# Shaping a minibinder against Tneu_1679

The target is the DNA-binding protein Tneu_1679 from Pyrobaculum neutrophilum.

Target sequence: MAEGGYEDRELEELRRKKLEELQKKAELERQAQIAAAQRRIALKKILTPAALARLDNIRVVRPELAEALEQQLIALASSGRVRVPIDEDTLKEILEAVYSQSKREYRFRL

Starting binder sequence: PSPEDVAFNQNALIHAVLAYRRGGGPTAVEEVMEYLREQGFDYSDRRMRRDVERIVRRVFRRRQ

The two are predicted to dock like this:
Amino acid sequence: MAEGGYEDRELEELRRKKLEELQKKAELERQAQIAAAQRRIALKKILTPAALARLDNIRVVRPELAEALEQQLIALASSGRVRVPIDEDTLKEILEAVYSQSKREYRFRL
Amino acid sequence: PSPEDVAFNQNALIHAVLAYRRGGGPTAVEEVMEYLREQGFDYSDRRMRRDVERIVRRVFRRRQ
């Protein structure tokens, strides 16, 4: 009946599940890359070229900060609460405020 | 600081700078408060206002 086929079928099922898992992971990565590209297109409409270049420089040093800023800038622009495009001077002020706030957190006292 | 505290402060700082660049005046604190309420932070309005007032004052001082 299925005695020898059971072991072969079990191994084949494990390999199929592993392949399916890898395919799911690849699809998730592809979707993430598409979403990141869409965010980049939105940022180009929201930031002047100089501001976008400065944000890209921040991404090299502090990638999680840059990603968070990108998401928040896009959300703010979508809300209609901001004037676009945001120039480099404005972005510099945002970055200085965020970095200054981080330094103050060592103090904790208000 | 918690991840929520970090997100709150960052959101407040960004919006405060944008309000300052728009020529913000006496409504800047309320504009920031209104935006933060939309983000769903788990803070009381009194705590939020205290923190927002401090952040807005700091941002507007940097102009000087």

All structures and binding effects here are computed rather than measured, so they may be mistaken.

## The ends of the binder

What happens when the starting binder, our first reference, receives R58S and R62L in helix 3? Computed binding stays about the same, so the reference is kept. R58 only grazes target Q101, and serine makes no lasting contact. L62 gives up the salt bridge from R62 to target E96 and merely brushes target S100 and R104, suggesting that this bridge is dispensable here.

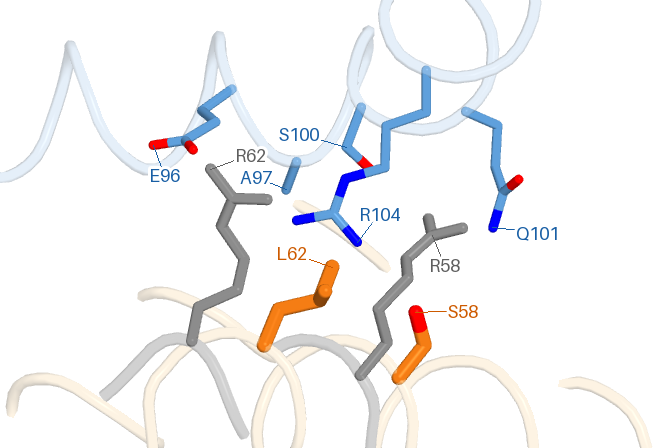
R58S and R62L near target E96, Q101 and R104, with old side chains gray, new ones orange and target residues blue. In every panel, a dashed line is a polar contact in that particular model; a bond that most other predictions lack is treated as absent in the text.

What does R62L do alone? It is predicted to be harmless but no help, and is not kept. The bridge from R62 disappears again, while binder R63 pairs with target E96 instead. A neighboring arginine may be covering the loss.

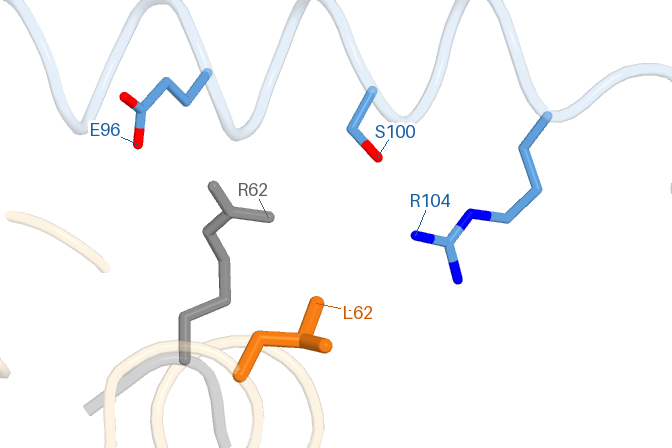
R62L with target E96, S100 and R104.

How do P1Y, at the binder's N-terminus, and R54W, in helix 3, fare together? They are predicted to weaken binding and are dropped. P1 has no stable target contact, and R54 only skims target L110. The mutant cannot be placed reliably on the target, so the contacts leave the loss unexplained.

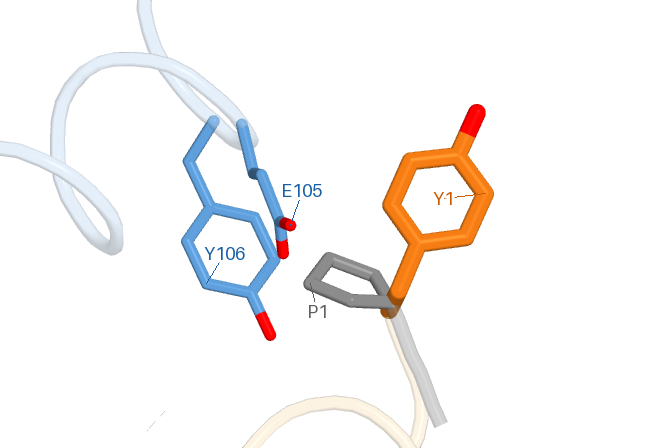
P1Y with target E105 and Y106.

## Helix 1 and the target's hydrophobic patch

What follows from L18F in helix 1? Computed binding goes up, and this mutant becomes the reference. Leucine rests against target loop residues V82 and I86. Phenylalanine keeps these contacts and also reaches L76, T90 and I94 on the adjoining target helices. The larger ring probably fills this mostly nonpolar patch more completely.

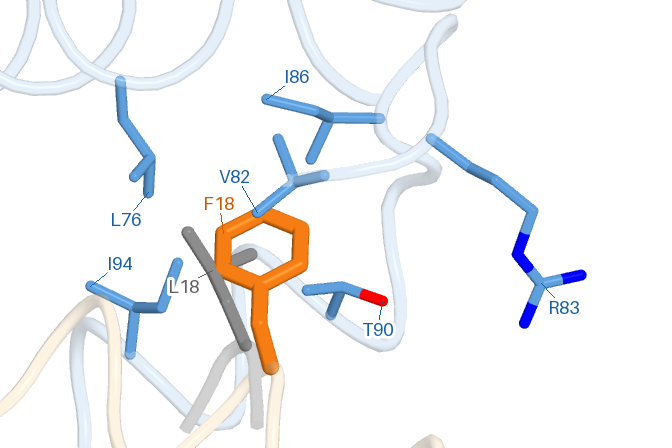
L18F among target L76, V82, I86, T90 and I94.

What if V17S in helix 1 is combined with R58L and R62Q in helix 3? The combination is predicted to diminish binding sharply and is discarded. In the reference, V17 lies against target E93 and I94, R58 hydrogen-bonds to target S100, and R62 pairs with target E96. The mutant has no dependable bound model. A small polar serine may sacrifice valine's packing, but the other mutations could share the blame.

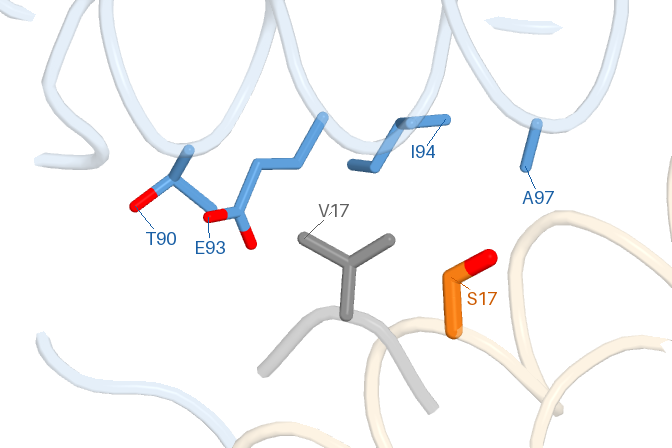
V17S with target T90, E93, I94 and A97.

How does the binder respond to H15Y in helix 1 together with R58S? The pair is predicted to strengthen binding, and both enter the reference. Y15, like histidine, lies against target L76 and R81, perhaps covering them better with its larger ring. S58 loses the hydrogen bond to target S100 but removes a positive charge close to target R104, which may ease repulsion. Binder R22 also gains a hydrogen bond to the backbone of target R81. Either mutation could be responsible.

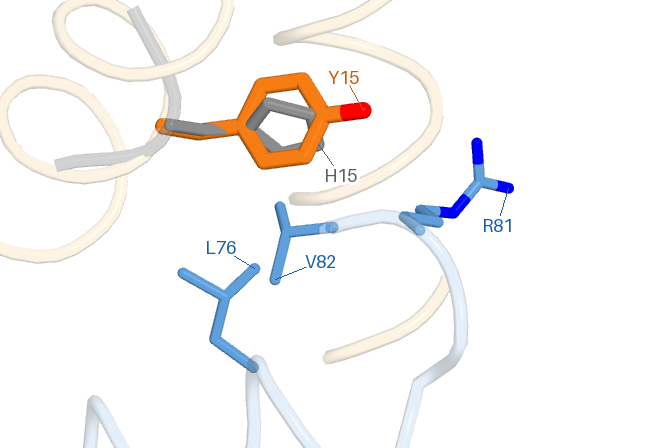
H15Y with target L76, R81 and V82.

What does F18M do? Predicted binding is essentially unchanged, and F18 stays. Methionine retains target L76, V82 and I86 while losing T90 and I94. Both it and phenylalanine reach target L76, which the original leucine misses, so that reach may matter more than aromaticity.

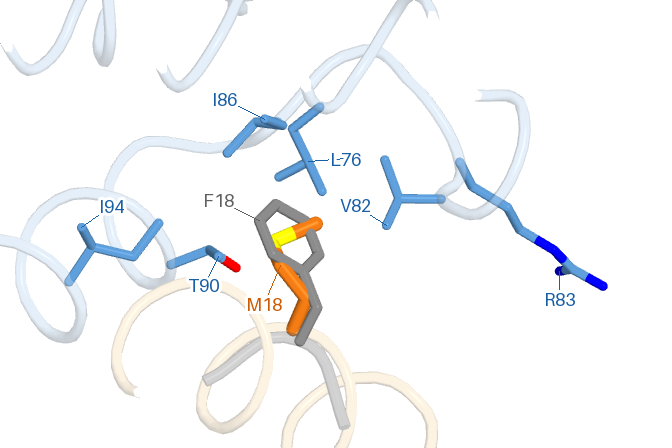
F18M among target L76, V82, I86, T90 and I94.

## Around target R81

What comes of R22N in helix 1 and E38S in helix 2? Computed binding goes down, and neither is kept. R22 hydrogen-bonds to the backbone of target R81, while E38 forms a salt bridge with its side chain. The shorter, neutral replacements make only glancing contact with this loop. Losing those polar links is a plausible cause, though their separate worth is unknown.

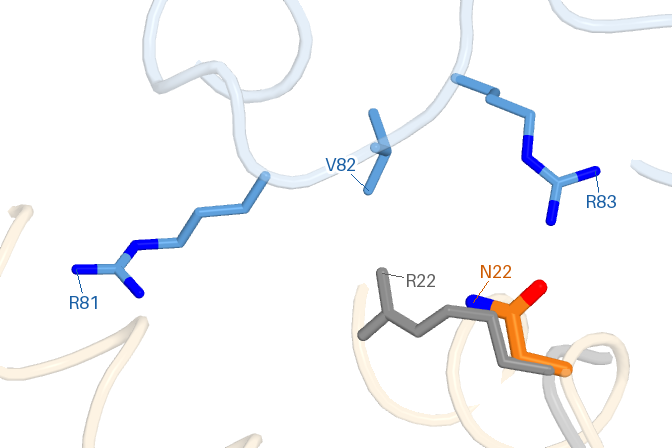
R22N with target R81, V82 and R83.

How do Y15E, F18W and R22W act together on helix 1? They are predicted to be very harmful, and the reference stands. Y15 and F18 normally cover the patch around target L76, with R22 holding the backbone of target R81. The mutant's placement is too uncertain to read contacts from. A charge beside nonpolar surface, or crowding by the tryptophans, could be at fault.

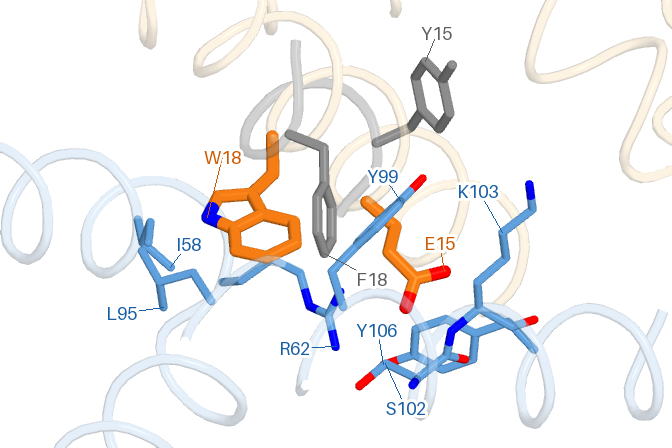
F18W and Y15E, with the reference overlaid on the mutant's pose, near target I58, L95, Y99 and Y106.

## From target Q72 to E93

What is the effect of Q10M, E38H and R63H, one in each binder helix? Computed binding hardly moves, so none is adopted. M10 trades a hydrogen bond to target Q72 for packing against Q72 and V98. H38 loses the salt bridge to target R81, and H63 leans on target E93 as arginine does. Binder R22 also loses its bond to target R81. Gains and losses may cancel, or these polar links may matter little.

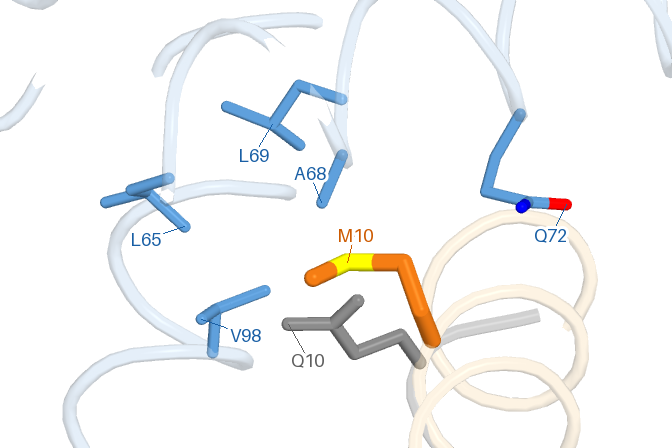
Q10M with target A68, L69, Q72 and V98.

What about Q10N, I14L and Y20R, all in helix 1? This mutant is predicted to bind more weakly and is set aside. The shorter N10 loses the hydrogen bond to target Q72. L14 adds target L73 and L76 to isoleucine's contacts, and R20 forms a salt bridge with target E93, which tyrosine only grazes. However, binder L13 loses its packing against target V98 and Q101, so the local gains may come at a cost along the helix.

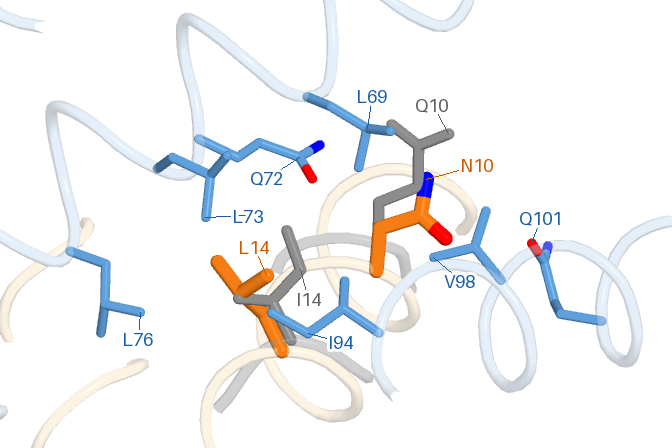
I14L and Q10N with target Q72, L73, L76, I94 and V98.

How does V17Y fare? Computed binding falls steeply, and valine stays. V17 fits against target E93 and I94, whereas the tyrosine mutant yields no trustworthy arrangement. Taken with the mutant containing V17S, this suggests a site suited to a compact nonpolar side chain.

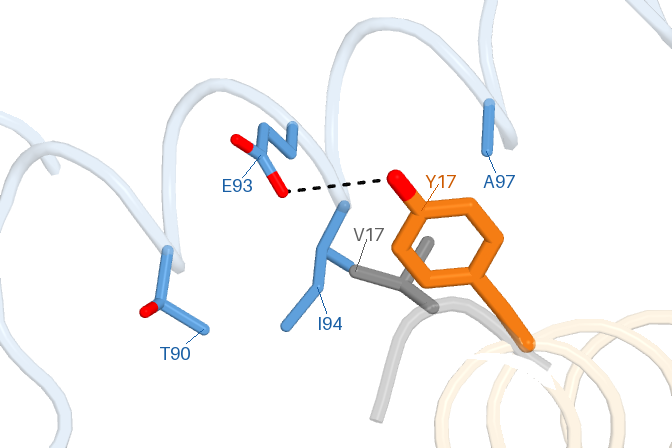
V17Y with target T90, E93, I94 and A97.

## Along the target helix bearing Q72 and L76

What does Y15D do? It is predicted to weaken binding greatly and is rejected. Tyrosine covers target L76 and R81, while the aspartate mutant cannot be positioned with confidence. An acid might seem a natural partner for target R81, but this site appears to favor a ring that can lie against both leucine and arginine.

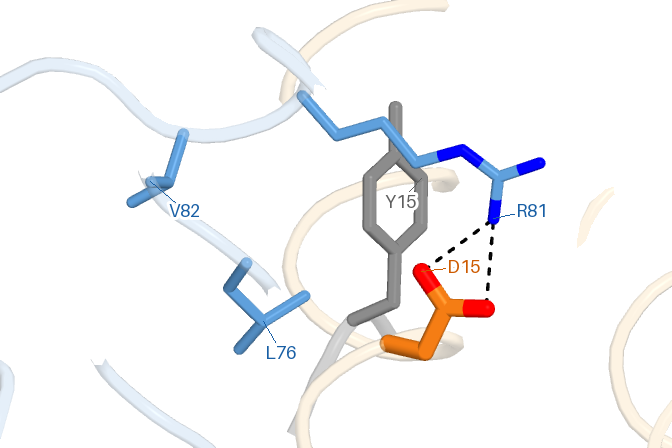
Y15D with target L76, R81 and V82.

And N11S, a turn earlier in helix 1? It is predicted to boost binding slightly and joins the reference. Both side chains only brush target Q72, so direct contacts do not explain the gain. Binder Y35 regains packing against target S79 and a hydrogen bond to the backbone of target L76, possibly reflecting a small shift in how the binder sits.

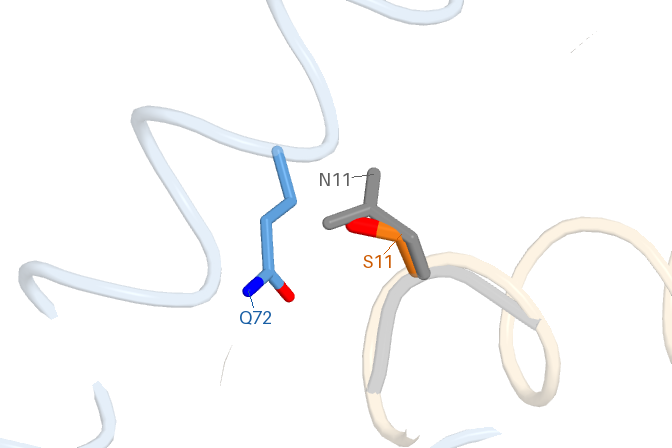
N11S with target Q72.

What happens when S11N, Y15H and F18L restore the starting helix 1? Computed binding drops, so the reference is unchanged. Position 11 still just skims target Q72, but H15 loses target R81, and L18 loses target L76 and T90. This fits the idea that larger side chains cover the patch better, without isolating any one mutation.

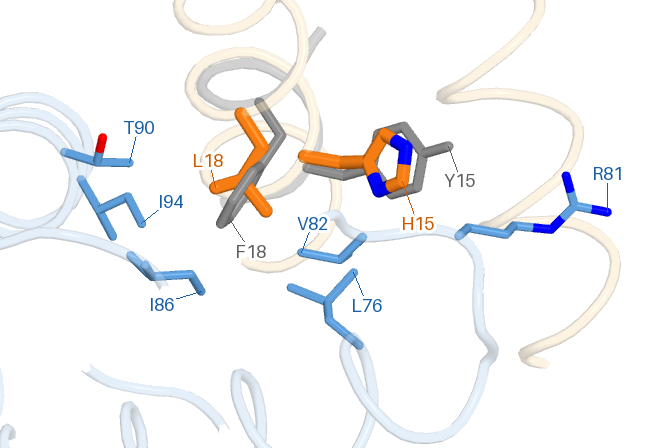
F18L and Y15H with target L76, R81, V82, I86 and T90.

How does the binder fare with L13Y, Y15D and R63K? Predicted binding is much weaker, and all three are dropped. Y13 keeps target V98 and exchanges Q101 for A97. K63 forms a salt bridge with target E93 in place of arginine's packing and backbone hydrogen bond. D15 touches target L76 but loses R81. Since Y15D alone is predicted to be very harmful, it is the likeliest cause.

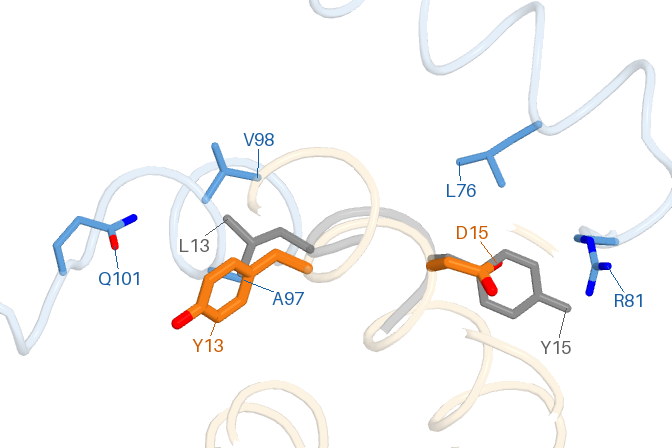
L13Y and Y15D with target L76, R81, A97, V98 and Q101.

What does S11H bring? The mutation is predicted to be harmful, and serine stays. Histidine packs against and hydrogen-bonds to target Q72, which serine scarcely reaches. Meanwhile, binder Q10 loses its own bond to that residue, L13 leaves target V98, and Y35 loses its bond to target L76. A larger residue here may disturb the surrounding fit.

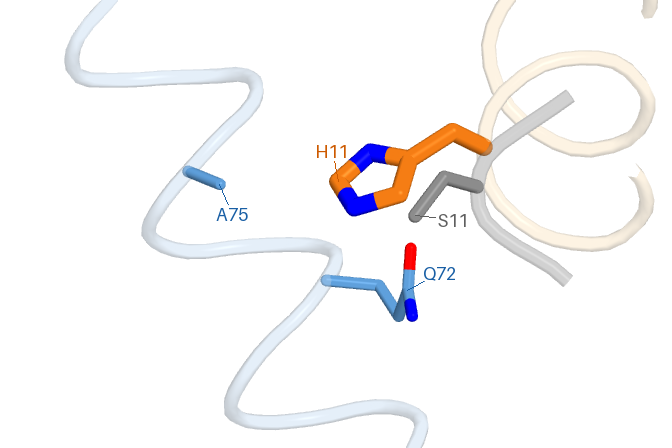
S11H with target Q72 and A75.

What results from Q10L and Y15W in helix 1, with R61E in helix 3? Together they are predicted to strengthen binding, and the mutant becomes the reference. L10 replaces a hydrogen bond to target Q72 with packing against target A68, L69 and Q72. W15 keeps target L76 and R81 and extends to V82, while binder S11 now hydrogen-bonds to target Q72. Position 61 has no lasting target contact before or after. Broader nonpolar packing is a likely reason, though no mutation is isolated.

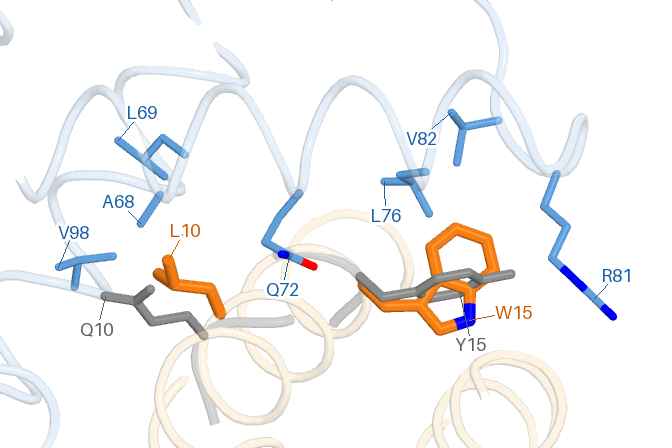
Q10L and Y15W with target A68, L69, Q72, L76, R81 and V82.

## What this target wants from a binder

The best design carries Q10L, N11S, H15W, L18F, R58S and R61E relative to the start. It is predicted to bind far better than the starting binder, with moderate confidence in the modelled interface.

Final binder sequence: PSPEDVAFNLSALIWAVFAYRRGGGPTAVEEVMEYLREQGFDYSDRRMRRDVERIVRSVFERRQ

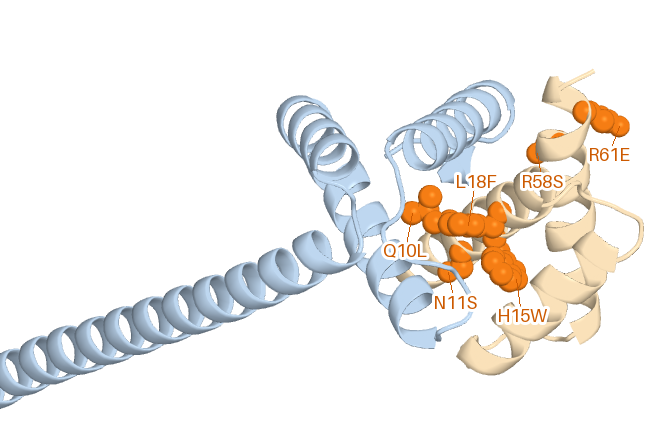
The final complex, with the target pale blue, the binder pale orange and side chains that differ from the start as orange spheres.

The predictions favor an interface carried by a largely nonpolar face of binder helix 1. Position 18 suits phenylalanine or methionine, long enough to reach target L76 as well as V82 and I86. Position 15 suits a large aromatic ring over target L76 and R81, and position 17 a compact valine against target E93 and I94. Binder L13 and I14 continue this face. Leucine at position 10 may extend it, and small serine is slightly favored at 11.

Polar contacts line the edges: binder R21 and R63 pair with target E93, and binder E38 with target R81. The bridge from binder R62 to target E96 appears replaceable.

The predictions argue against an acid at binder position 15, tyrosine or possibly serine at 17, histidine at 11, and shortening R22 and E38 together. Added contacts alone are no guarantee of better computed binding, because a local gain can come with losses elsewhere along the helix.